Antibody variants against the Paenibacillus chaperone FliS

The starting design is an antibody Fv modelled against a mostly helical surface of FliS, a flagellar secretion chaperone from Paenibacillus.

Target sequence: MAPTPNYQQQYLKAKVETASPGDLTLLLYEELHRKLNMARVLYEKGQFPEMMDRLHGARSILYEFIATLNFEYEISHQLRQLYDYYIRRIGDFAVNKDISILDEVIEFAREYTDTWRQALAQVKSAKGKS

Starting design: VH: QVQLVQSGAEVKKPGASVKVSCKASGYTFIRHPINWMRQAPGQGLEWMGWIFPVDGSTTYADKFQGRVTFTLDTSISTAYMELSRLRSDDTAVYYCARLALFNLIGKSYWGQGTLVTVSS VL: DVVMTQSPLSLPVTLGQPASISCRSSQSLVQYNGFTMLHWYLQKPGQSPQLLIYLASNRASGVPDRFSGSGSGTDFTLKISRVEAEDVGVYYCMQTFSSRHTFGQGTKLEIK

Binder residues carry H: for the heavy chain or L: for the light chain, while target residues have no prefix. Numbering is sequential along each chain and follows no antibody scheme. Every structure, gain, loss and neutral result here is computed rather than measured.

In CDR-H1, H:R31 lies against Y86 and F108 and forms a salt bridge with E111. CDR-H2 covers Q78, Q81, L82 and Y85, and CDR-H3 spans from I75 to Y112, T115 and Q118. The light chain meets Y73 and E74, as well as the helix bearing A119 and V123. Each round mutates the best design so far, called the template, and is compared with it.

Round 1. What does L:Y32F+L:N33F, in CDR-L1, do to the starting design?

Prediction: Computed binding goes up, and the variant becomes the template. L:N33 only grazes W116, whereas L:F33 lies against P21, G22, T25, W116 and L120. L:F32 keeps the tyrosine's contact with Y73 and adds I75, L79 and W116. Covering this largely nonpolar surface with aromatic rings probably explains the gain, though this round does not separate the mutations.

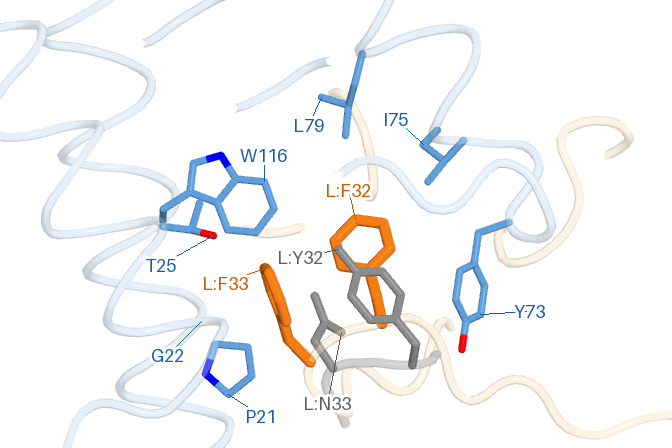
L:Y32F+L:N33F near P21, G22, T25, Y73, I75, L79 and W116, with old side chains gray, new ones orange and target residues blue. Here and below, any dashes link polar atoms that lie close in one sampled model; some don't hold up in repeat predictions, and the text doesn't count them.

Round 2. How does L:Q31I+L:H101Y, in CDR-L1 and CDR-L3, fare?

Prediction: The pair is predicted to be advantageous and is carried forward. In the template L:Q31 touches Y73 and I75, while the nonpolar, branched L:I31 touches only Y73. Neither histidine nor tyrosine at L:101 holds a steady contact. Elsewhere H:R31 gains E107, H:I105 leaves Q118, and L:S99 loses its hydrogen bonding to E74. These mixed changes do not clearly explain the result.

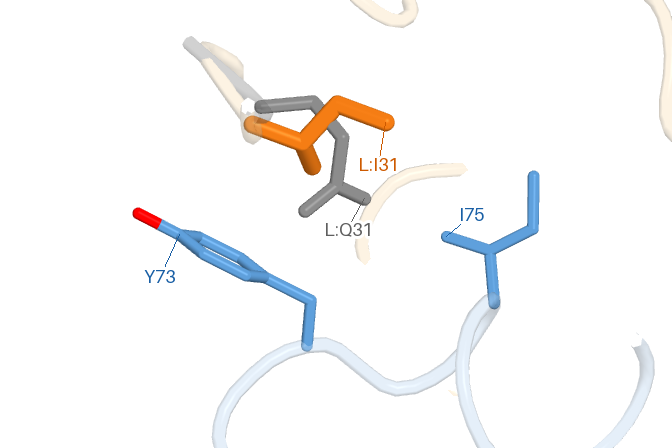
L:Q31I beside Y73 and I75.

Round 3. What follows from L:R100P in CDR-L3?

Prediction: It is predicted to be helpful, so the proline joins the template. Neither residue has a lasting contact with FliS, which suggests an indirect effect, perhaps proline restricting the shape of the loop. H:W50 gains a hydrogen bond to E74, H:R31 gains a backbone hydrogen bond with Y112, and H:P33 meets Q78, while H:D55 loses its hydrogen bond to Q81.

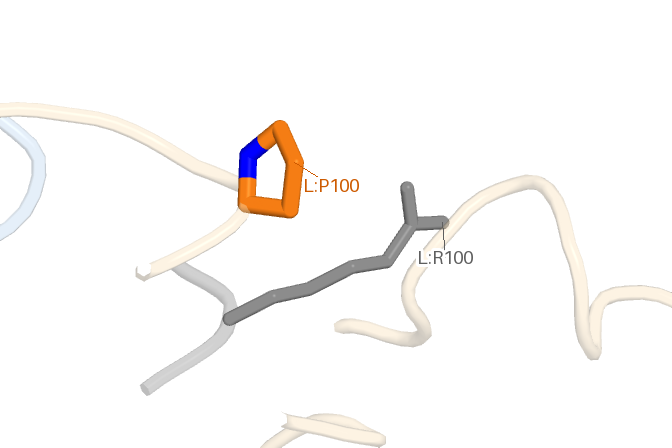
L:R100P, with no target residue near enough to be drawn.

Round 4. Does H:F102Y+L:S99T, in CDR-H3 and CDR-L3, change anything?

Prediction: Computed binding stays about level, and the template is kept. H:F102 rests against I75, Q78 and L79, and the tyrosine trades these contacts for a hydrogen bond to E111. L:T99 meets E74 more fully than serine does. Among other shifts, H:H32 loses its own hydrogen bond to E111 and L:Y101 gains one to Q78, so gains and losses may cancel.

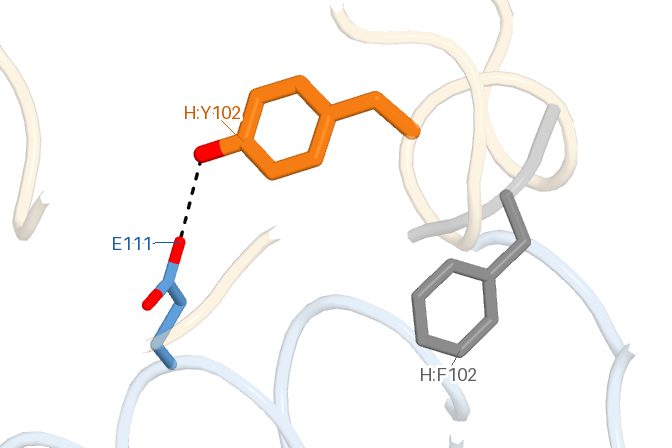
H:F102Y near E111, with the old binder laid onto the new pose.

Round 5. What is the effect of L:I31Y in CDR-L1?

Prediction: It is predicted to be severely damaging, and isoleucine stays. Tyrosine retains Y73 and also reaches I75, so a wider reach is no guarantee of a better design. The large ring may crowd the place where the Y73 loop enters a helix, although the contacts alone do not establish this.

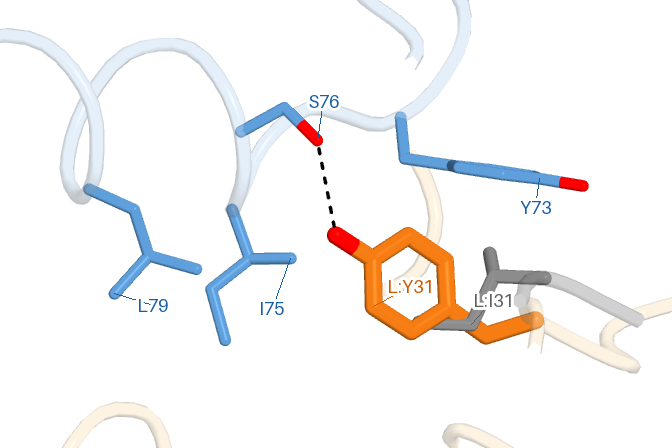
L:I31Y with Y73, I75, S76 and L79.

Round 6. How does H:F102L, in CDR-H3, compare with the template?

Prediction: The mutation is predicted to be tolerated, with no real gain, and is not adopted. Leucine keeps I75 and L79 and exchanges Q78 for Y112. An aliphatic side chain seems to cover this hydrophobic patch about as well as a ring.

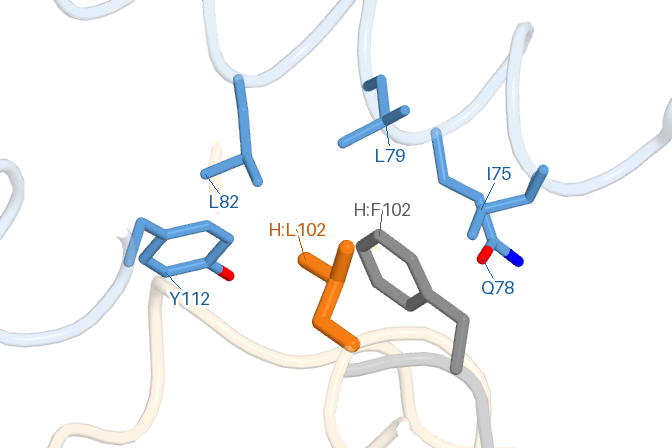
H:F102L among I75, Q78, L79, L82 and Y112.

Round 7. What happens with H:I30F+L:I31F, in the first CDR of each chain?

Prediction: Computed binding goes down sharply, and the template stands. H:I30 lies against Y85 and L:I31 against Y73, but the variant cannot be placed reliably on FliS, so its contacts are unknown. Round 5 makes the ring at L:31 a plausible cause, without clearing H:I30F.

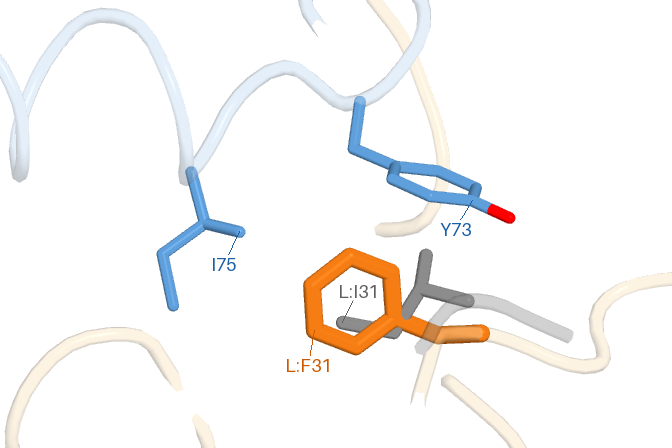
L:I31F with Y73 and I75.

Round 8. What comes of H:D55N+H:L101F+L:T36I, in CDR-H2, CDR-H3 and CDR-L1?

Prediction: Together they are predicted to be advantageous, and all three enter the template. H:D55 merely touches Q81, whereas the neutral H:N55 hydrogen-bonds to it. H:F101 keeps the leucine's contacts with Y112 and T115 and extends to W116, plausibly a good setting for an aromatic ring. L:36 has no steady contact before or after. Elsewhere L:Y101 gains a hydrogen bond to Q78 and L:F35 leaves L120. No single mutation can be given the credit.

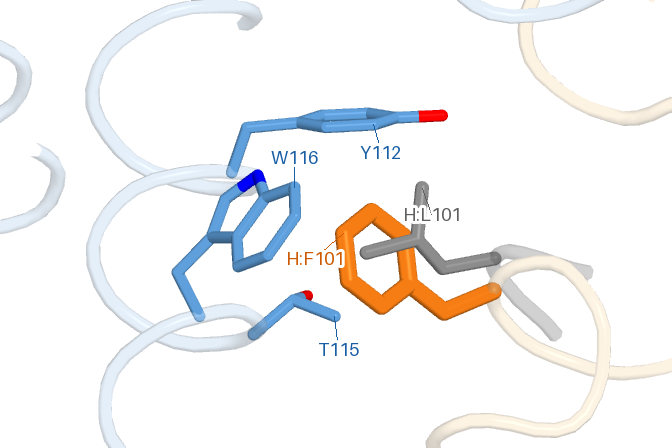
H:L101F beside Y112, T115 and W116.

Round 9. What does L:F32Y, restoring the starting residue in CDR-L1, do?

Prediction: The reversal is predicted to be harmless, and the template keeps phenylalanine. L:F32 touches Y73, I75 and W116. Tyrosine instead lies along L69, N70 and Y73, with hydrogen bonds to S76 and the N70 backbone. These polar contacts may replace the lost hydrophobic ones. The tie also hints that L:N33F matters more in round 1, though the surrounding sequence now differs.

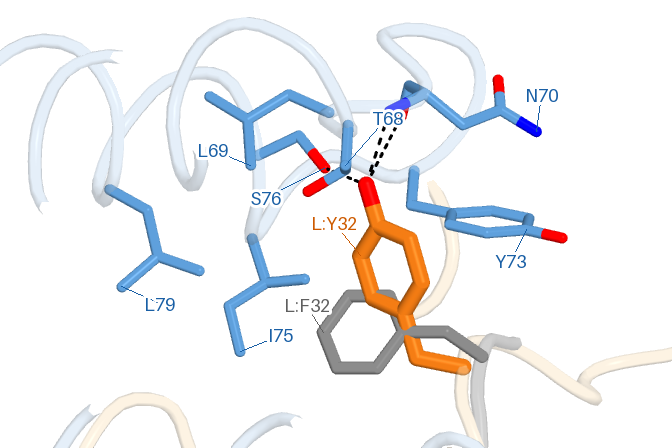
L:F32Y near L69, N70, Y73, I75 and S76.

Round 10. How does the design respond to H:I105T in CDR-H3?

Prediction: Computed binding hardly moves, so the template is unchanged. Isoleucine lies across T115, Q118 and A119, while the smaller, more polar threonine only brushes Q118. H:F101 also trades Y112 for I75. The contacts at H:105 appear to contribute little.

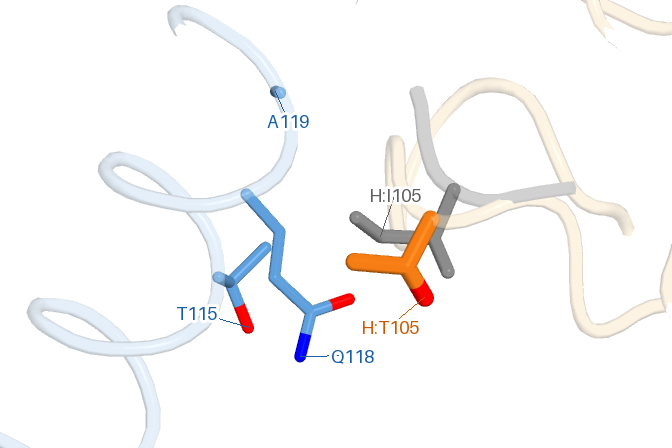
H:I105T with T115, Q118 and A119.

Round 11. Where does H:N55S+L:F97Y+L:S99R, in CDR-H2 and CDR-L3, rank?

Prediction: The set is predicted to be tolerated, roughly tying with the template, and is not carried forward. Serine preserves the hydrogen bond to Q81. L:Y97 loses E72 but keeps Y73 and the backbone-to-backbone hydrogen bond with E74. L:R99 adds a salt bridge to E74, which L:S99 simply touches. That charge pair brings no net gain in this combination, perhaps because water competes for both partners.

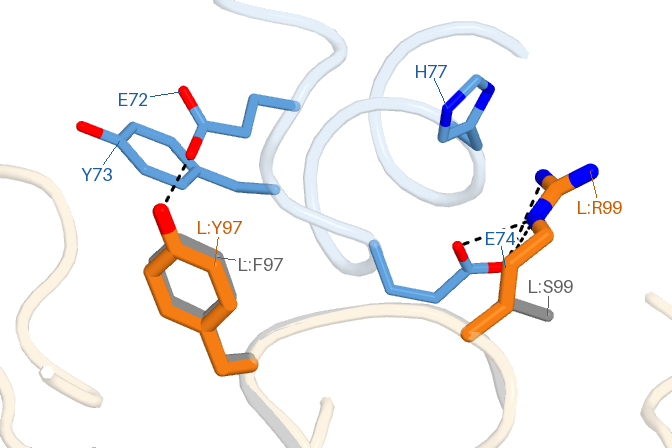
L:F97Y+L:S99R near E72, Y73, E74 and H77.

Round 12. What about L:F97L alone, in CDR-L3?

Prediction: Computed binding is about the same, and phenylalanine remains. Leucine gives up E72 while holding Y73 and the backbone hydrogen bond with E74, a bond that needs no aromatic side chain. CDR-H3 also adjusts, with H:N103 meeting T115 as H:F101 leaves Y112 and H:F102 leaves I75.

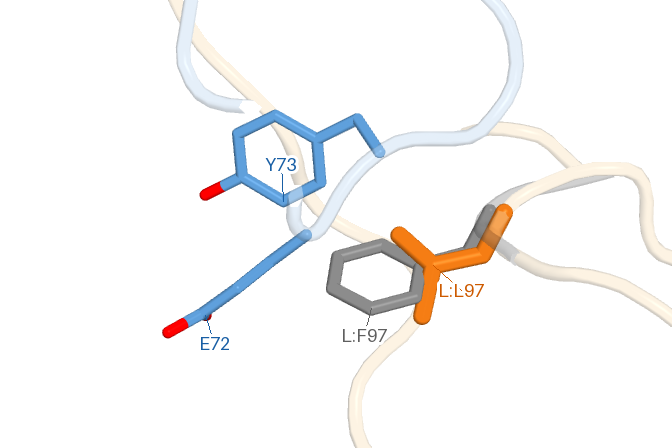
L:F97L beside E72 and Y73.

Round 13. What is the result of H:R31K+L:F97V, in CDR-H1 and CDR-L3?

Prediction: The pair is predicted to be harmless but no improvement, leaving the template in place. Lysine keeps the E111 salt bridge and loses the arginine's contacts with Y86, E107, F108 and Y112. Valine holds Y73 and the E74 backbone, as leucine does. H:H32 and L:Y101 lose their hydrogen bonds to the target. The retained salt bridge may help, but the contacts do not fully explain why these losses cost so little.

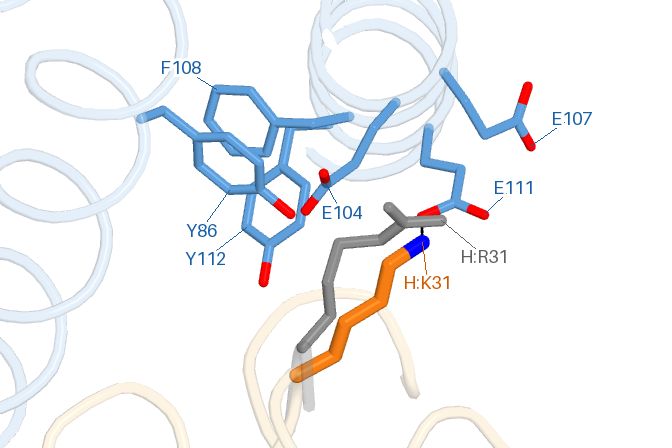
H:R31K among Y86, E107, F108, E111 and Y112.

Round 14. How does H:R31F+H:L104W+L:I31M, in CDR-H1, CDR-H3 and CDR-L1, turn out?

Prediction: This combination is predicted to be very harmful and is set aside. H:F31 keeps much of the arginine's footprint but cannot form a salt bridge with E111. H:W104 meets T115 in place of the leucine's I75, and L:M31 reaches I75 as well as Y73. The lost charge, the bulky tryptophan and the replacement of L:I31 are all possible causes, and this round cannot tell them apart.

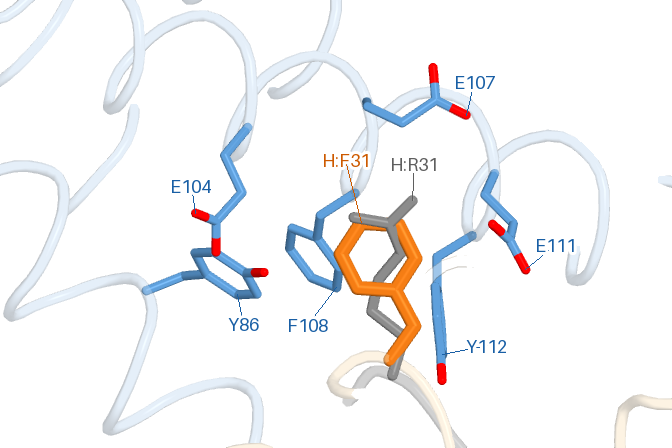
H:R31F among Y86, E107, F108, E111 and Y112.

Round 15. What does H:V54M do in CDR-H2?

Prediction: Computed binding goes down, and valine is retained. H:V54 sits against Q81, L82 and Y85, whereas methionine leaves Q81 and extends to Y86. A short, branched side chain probably fits this helix face better than a long, flexible one.

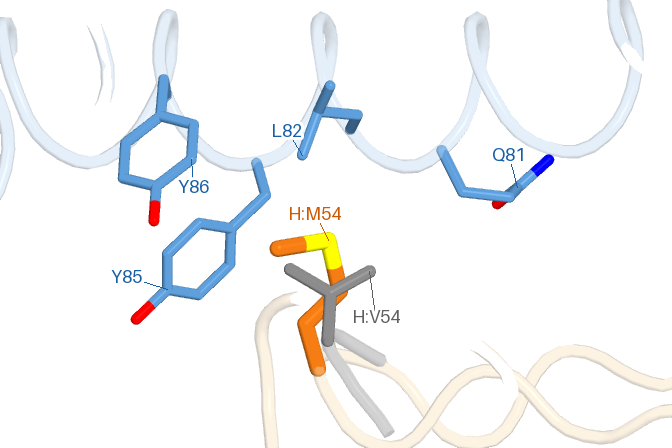
H:V54M with Q81, L82, Y85 and Y86.

The best design overall is the template from round 8, whose predicted binding is far better than that of the start and whose interface is modelled with confidence. It carries H:D55N+H:L101F+L:Q31I+L:Y32F+L:N33F+L:T36I+L:R100P+L:H101Y.

Final design: VH: QVQLVQSGAEVKKPGASVKVSCKASGYTFIRHPINWMRQAPGQGLEWMGWIFPVNGSTTYADKFQGRVTFTLDTSISTAYMELSRLRSDDTAVYYCARLAFFNLIGKSYWGQGTLVTVSS VL: DVVMTQSPLSLPVTLGQPASISCRSSQSLVIFFGFIMLHWYLQKPGQSPQLLIYLASNRASGVPDRFSGSGSGTDFTLKISRVEAEDVGVYYCMQTFSSPYTFGQGTKLEIK

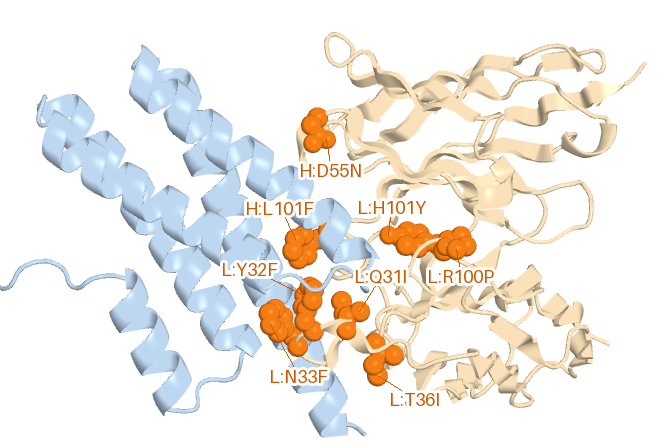
The whole final complex, with FliS pale blue, the binder pale orange and side chains that differ from the start as orange spheres.

Against FliS, the predictions favor nonpolar coverage around W116, with phenylalanine at L:33 and H:101, although each arrives alongside other mutations. They favor compact, branched side chains at L:31 against Y73 and at H:54 against Q81, L82 and Y85, together with proline at L:100, away from direct contact. The top-ranked variants also keep arginine or lysine at H:31 opposite E111, a small neutral hydrogen-bonding residue at H:55 beside Q81, and the backbone hydrogen bond from L:97 to E74.

There is latitude in the side chains at L:32, L:97, L:99, H:102 and H:105, where the alternatives tried leave computed binding about level. The predictions argue against tyrosine at L:31 and methionine at H:54. With less certainty, since they appear only in combinations, they also disfavor phenylalanine or methionine at L:31, phenylalanine at H:30 or H:31, and tryptophan at H:104.